Improving a minibinder against an HxlR-type helix-turn-helix protein

The target was an HTH hxlR-type domain-containing protein from Alphaproteobacteria, possibly a single domain of it. Its binding site was a mostly helical surface with adjoining loops, mixing charged, aliphatic and aromatic side chains.

Target sequence: MRQQNRSPVNQAVIEELLTTRNSKWTLTVVLHLRHDTLRFSELQREIGSISQKALTSSLRALERDGFVSRTSYATIPPRVDYALTELGAEALKAFEAFEAFAARHWHRVLEARQLFDARDADQLEPPVLRISTGR

The starting binder had 70 residues and two helices: MSLELTREELEENIRLSRRLMKRDWRSFKRRYKKASEEEREEIVKRMKEDAEYLNERIITAKKMIKELEQ

Co-folded model of the target and the binder:
């Protein structure tokens, strides 16, 4: 693979994928599909706490990115199956690695933020109104 | 991934992870029964990895809840 450089497309793709991953339900849906092909109702039941609207939105986003395949069967009644694609399985591995980093190091990130925020507060000119770091 | 999850969101993540562990166990049993002997070693390895991953998610969420209580 050639050295990655200044391509705006690569940056835009990375930012898009990170935004998709920030969906509350994206990881949960992917995890339920990693071993099984499921219908919409089976997914909703197995997850338990997801609304139909949220599941529809998550599946549409995952399909758009190529992580989930949707197969429609012309049966009576109609049947639609969802499955994780090979690309989706690769994406899951990457996401699991990032979660593992967060699990190992989240205290260090929080500590660094706290130290930085305290240093900034001490270096600011005294304002009339101080803005707390409460988020 | 957000480090600013609420207590309620963390508790929901624990419940979801536990439900998924139960489903993973059912899926494992089905896949193991259908598999050849050659395939079974990899299926067991993946089951252990999946269980470790979900357990780490639960442990992490519990630690984060404890930090919020301080």
């Amino acid at each position: 693979m050639r050295q990655q450089n200044r391509s705006p497309v690569n940056q835009a793709v990375i930012e898009e994928l990170l935004t998709t991953r920030n969906s509350k339900w994206t990881l949960t849906v992917v995890l339920h599909l990693r071993h099984d092909t499921l219908r919409f109702s089976e997914l909703q039941r197995e997850i338990g706490s997801i609304s139909q609207k949220a599941l529809t939105s998550s599946l549409r986003a995952l399909e758009r990115d190529g992580f989930v395949s949707r197969t429609s069967y012309a049966t009576i009644p109609p049947r639609v199956d969802y499955a994780l694609t090979e690309l989706g399985a690769e994406a899951l591995k990457a996401f699991e690695a990032f979660e593992a980093f967060a699990a190992r190091h989240w205290h260090r990130v929080l500590e660094a933020r706290q130290l930085f925020d305290a240093r900034d507060a001490d270096q600011l000119e005294p304002p009339v109104l101080r803005i707390s770091t409460g988020r | 991934m957000s480090l600013e999850l609420t207590r309620e969101e963390l508790e929901e993540n624990i419940r979801l992870s536990r439900r998924l562990m139960k489903r993973d166990w059912r899926s494992f049993k089905r896949r193991y029964k259908k598999a050849s002997e050659e395939e079974r070693e990899e299926i067991v390895k993946r089951m252990k990895e999946d269980a470790e991953y979900l357990n780490e998610r639960i442990i992490t969420a519990k630690k984060m809840i404890k930090e919020l209580e301080q």

All structures and binding outcomes described here were predicted by computer, and none came from an experiment. Each variant was compared with the baseline, meaning the best design up to that point.

The first change was E12M, in the binder's first helix, where the glutamate formed a salt bridge with target K24 and a hydrogen bond to target S49. It was computed to be unfavorable, and no reliable bound structure emerged. Methionine is uncharged and a poor hydrogen-bond partner, so it probably could replace neither interaction.

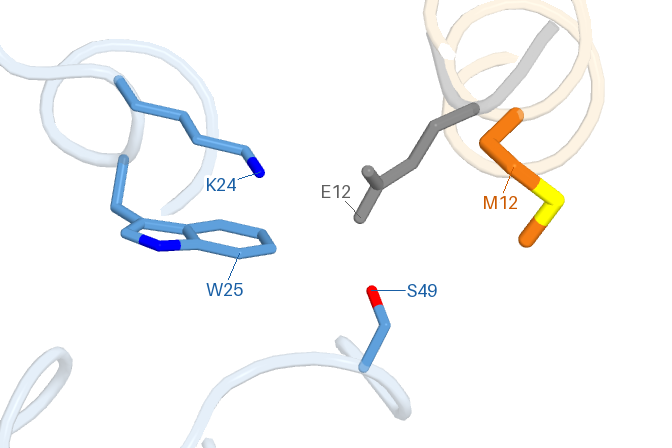
E12M overlaid on the earlier pose near target K24, W25 and S49, with the old side chain gray, the new one orange and target residues blue. Throughout, dashed lines are the polar contacts of just the one model drawn; the text goes by what most predictions agree on, which may be fewer bonds.

Next came R23N/R46Q. Binder R23 formed salt bridges with target D36 and E46 and lay against L38, while binder R46 only grazed target R34 and H35. The pair was computed to be unfavorable and could not be placed with confidence. Asparagine may have been too short to span the two acidic groups, although neither change was tested alone.

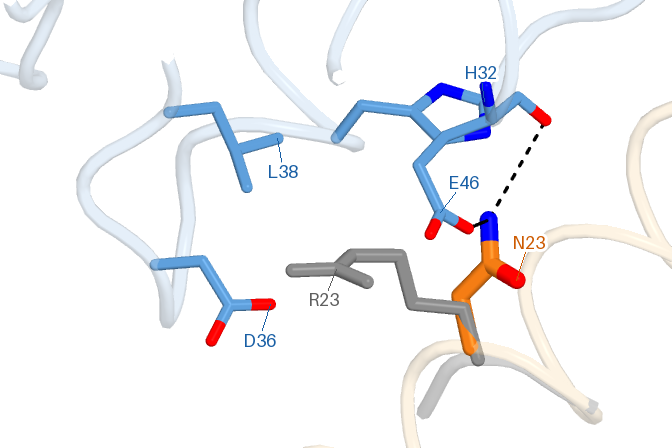
R23N beside target H32, D36, L38 and E46.

R31F replaced a first-helix arginine that rested against target H35. The computed effect was unfavorable, leaving the binding mode uncertain. An aromatic ring can stack on histidine, but a flexible, polar side chain perhaps suited this loop better.

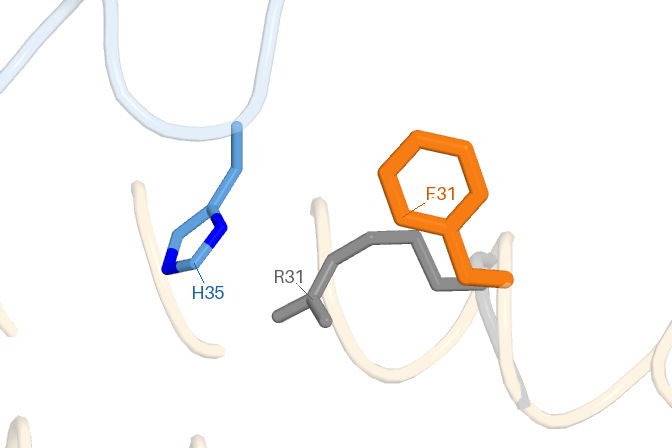
R31F overlaid on the earlier pose near target H35.

Y53R/K63E altered the second helix. Binder Y53 touched target L31 and E96 and hydrogen-bonded to E99, and binder K63 brushed target W106. This variant was computed to be favorable and became the baseline. The new R53 formed a salt bridge with target E96, and E63 settled against target W106. A positive charge facing an acidic patch was a plausible benefit, but either change could have contributed.

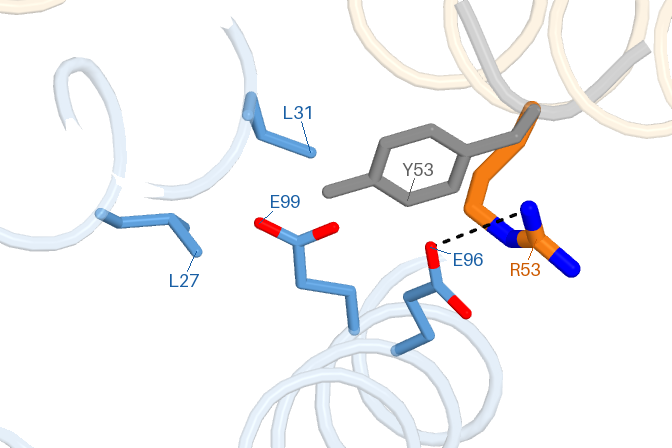
Y53R among target L27, L31, E96 and E99.

D50Y exchanged a second-helix aspartate that paired with target R34 and hydrogen-bonded to H35. It was computed to be strongly unfavorable, with no dependable model of the complex. Tyrosine likely removed a useful charge pair while crowding a space suited to a small side chain.

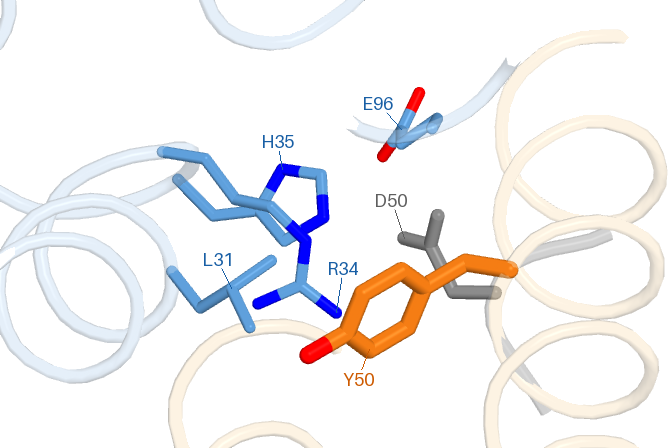
D50Y overlaid on the earlier pose near target L31, R34, H35 and E96.

L16I/R57N changed both helices. Binder L16 nestled against target W25 and I47, and binder R57 formed a salt bridge with target E99. The prediction was strongly unfavorable, and the binder's placement became uncertain. Isoleucine branches closer to the backbone and may have fitted poorly, while the short, neutral asparagine could not preserve the salt bridge. Their separate costs remained unknown.

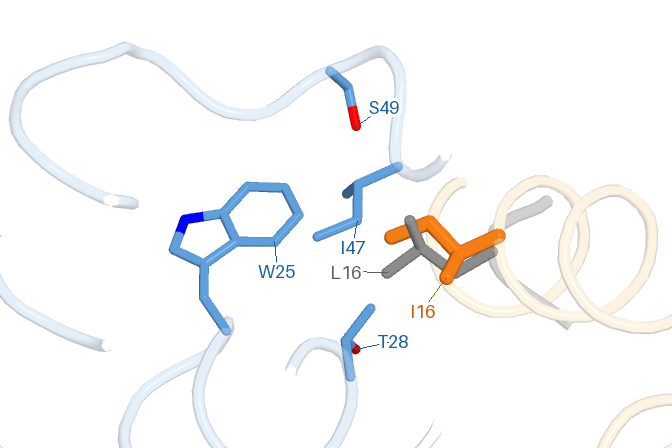
L16I beside target W25, T28, I47 and S49.

Near the end of the second helix, E67F replaced a glutamate lying against target L110. The change was computed to be favorable and was carried forward. Phenylalanine contacted both W106 and L110 on the target, suggesting that this hydrophobic patch preferred a broad nonpolar ring to a carboxylate.

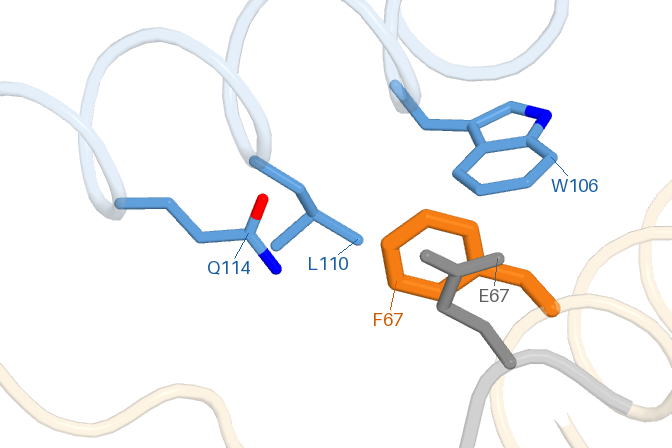
E67F beside target W106, L110 and Q114.

R23H/R46Q returned to an earlier pair of positions. Binder R23 still bridged target D36 and E46 and touched L38, while binder R46 now leaned on target H35. This combination was computed to be strongly favorable, and both changes entered the baseline. H23 hydrogen-bonded to target D36, E46 and the backbone of H32, and fitted against H32 and E46. Q46 only skimmed target H35.

Because R46Q had also accompanied R23N, the contrast pointed toward histidine, whose compact ring may have combined packing with well-directed hydrogen bonds. The baselines differed, however, so the comparison did not isolate it.

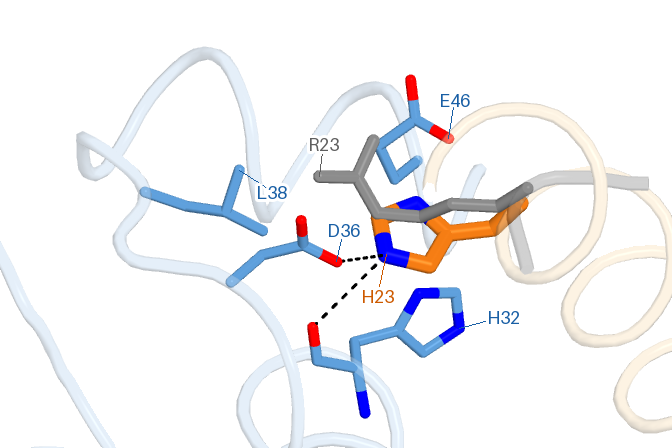
R23H beside target H32, D36, L38 and E46.

L20E put a charge in place of a first-helix leucine that touched target L31 and H32. The result was computed to be strongly unfavorable. Glutamate kept both neighbors, and binder D50 even gained packing against target R34. The likely cost was removing a carboxylate from water beside a nonpolar side chain: the same neighbors need not mean the same quality of interaction.

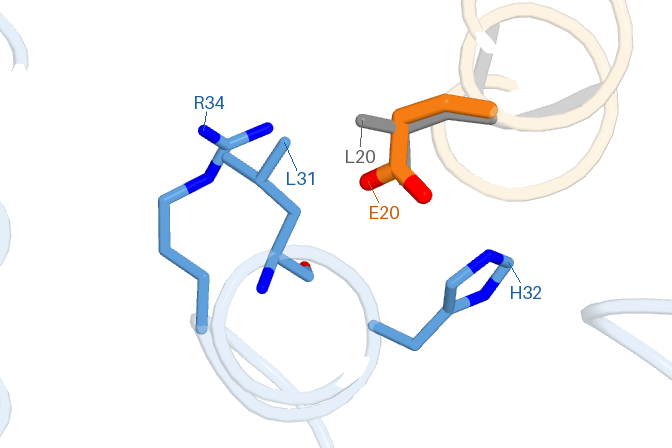
L20E near target L31, H32 and R34.

M1Y/L20G changed that same leucine together with the binder's first residue, which lightly touched target A102. It too was computed to be strongly unfavorable, and it yielded no trustworthy bound arrangement. Glycine offers no side chain for packing and tends to weaken helices. That fitted a need for nonpolar bulk at position 20, though M1Y may have shared in the loss.

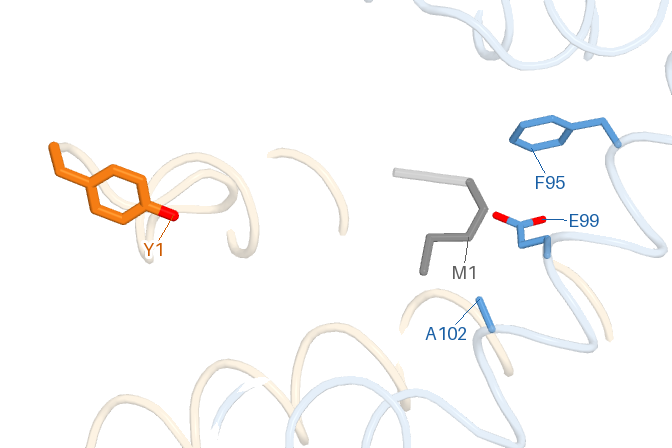
M1Y overlaid on the earlier pose near target F95, E99 and A102.

K34A/I59R involved two binder residues with no consistent target contact. The variant was computed to be about neutral and was not kept. Neither replacement engaged the target steadily, which probably explained the indifference.

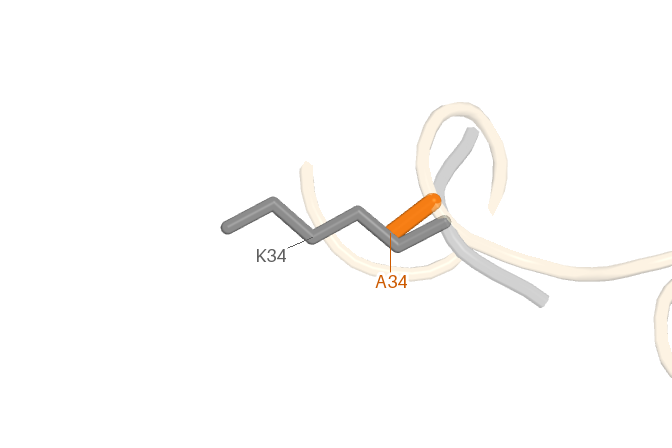
K34A, with no target residue close enough to be drawn.

T60V swapped a threonine against target W106 for a nonpolar residue of similar shape. The computed effect was negligible, so the baseline kept threonine. Valine touched target A103 as well as W106, and binder R19 gained contact with target G48. The hydroxyl seemed dispensable, yet the added contacts brought no clear predicted benefit.

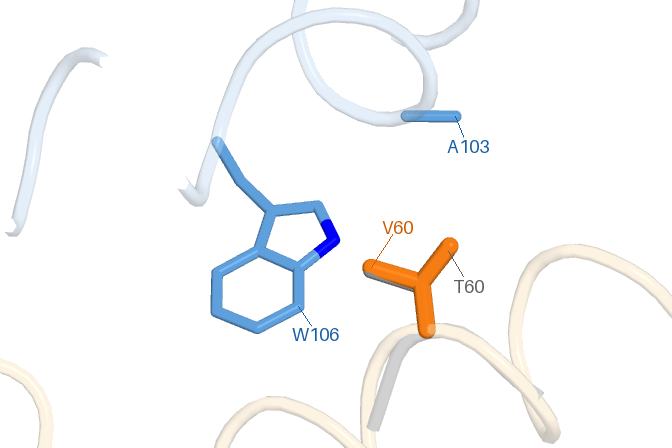
T60V beside target A103 and W106.

E42A removed a second-helix charge that had no lasting partner on the target. It was computed to be essentially neutral and was set aside. Alanine likewise stayed out of the interface, so there was presumably little to gain or lose.

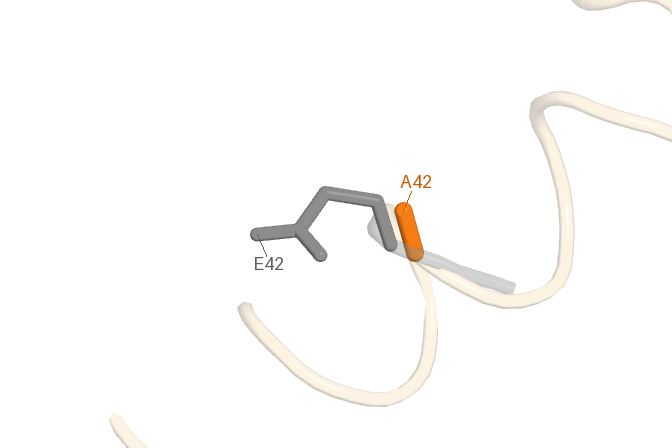
E42A, with no target residue near enough to show.

In R19H/R26K, two first-helix arginines were replaced. R19 hydrogen-bonded to the backbone of target R45, E46 and I47, and R26 formed a salt bridge with target E46. The variant was computed to be unfavorable. K26 preserved its bridge, but H19 kept only the backbone bond to E46. Binder E12, L16 and T60 also lost their respective contacts with target K24, W25 and W106, although T60 picked up target A103. Losing arginine's reach at position 19 may have shifted the binder, though a role for R26K could not be excluded.

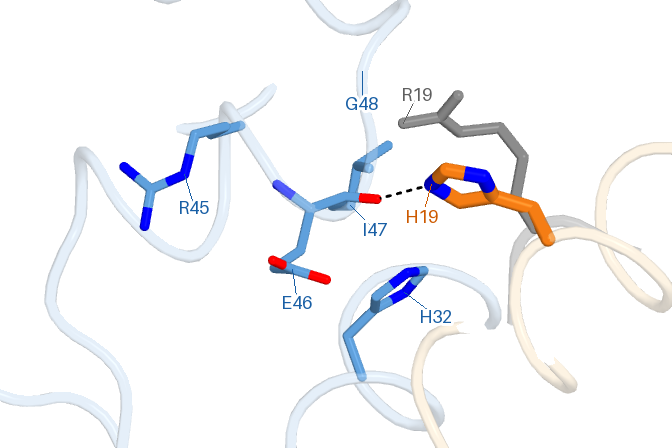
R19H among target H32, R45, E46, I47 and G48.

S27A/F67L altered a serine that hydrogen-bonded to target D36 and the phenylalanine that by now touched target W106, L110 and Q114. The computed outcome was strongly unfavorable. A27 made only glancing contact with target H35 and D36, and L67 reached only target W106. The missing hydrogen bond, the smaller hydrophobic footprint or both could have been responsible.

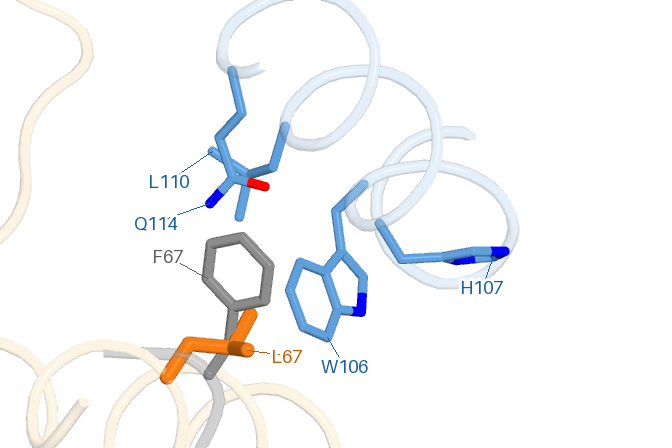
F67L near target W106, H107, L110 and Q114.

M47H/I59R changed two second-helix residues that lacked stable target contacts. It was computed to be roughly neutral, and the baseline stood. Neither new residue found a steady partner. Around target R34, binder D50 gained packing, binder D24 lost its salt bridge, and binder R53 brought a like charge close. These shifts did not readily explain the unchanged outcome.

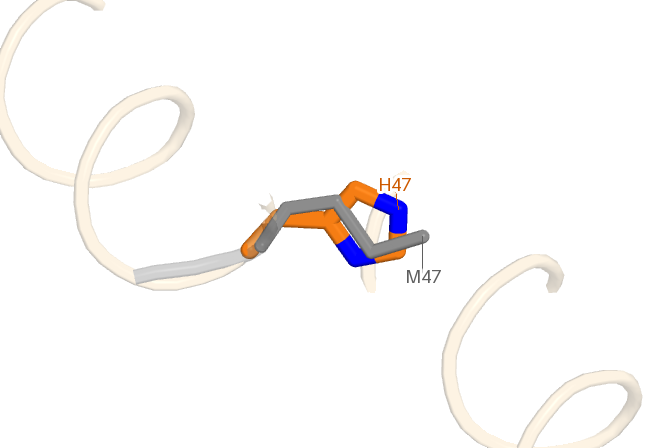
M47H, with no target residue within drawing range.

The best design carried R23H/R46Q/Y53R/K63E/E67F. It was computed to be far more favorable than the start, with a confidently predicted interface.

Final sequence: MSLELTREELEENIRLSRRLMKHDWRSFKRRYKKASEEEREEIVKQMKEDAERLNERIITAKEMIKFLEQ

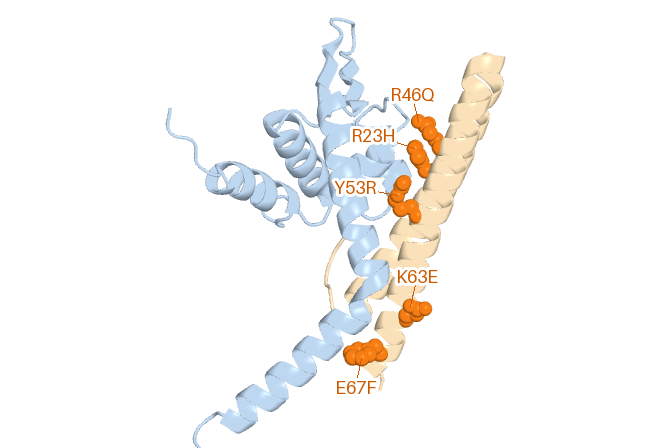
The whole final complex, with the target pale blue, the binder pale orange and side chains that differ from the start as orange spheres.

On the binder's first helix, the predictions favored a polar network around target D36 and E46, with histidine at 23 supported by binder R26, S27 and R30. They also favored a long arginine at 19 to reach the target backbone, arginine at 31 against target H35, and glutamate at 12 opposite target K24. Leucines at 16 and 20 supplied nonpolar packing on target W25 and L31.

On the second helix, the predictions favored aspartate at 50 facing target R34 and H35, arginines at 53 and 57 facing target E96 and E99, and phenylalanine at 67 over target W106 and L110. Binder T60, E63 and M64 also lined W106, with valine tolerated at 60, while the changes at binder positions 34, 42, 47 and 59 mattered little. The designs predicted to fare worse put charge or glycine at 20, gave up a charge pair at 12, 50 or 57, or included asparagine at 23, phenylalanine at 31, or smaller side chains at 19, 27 and 67. Several of these preferences rested on paired changes, and the clearest were those tested alone, at 12, 20, 31, 50 and 67.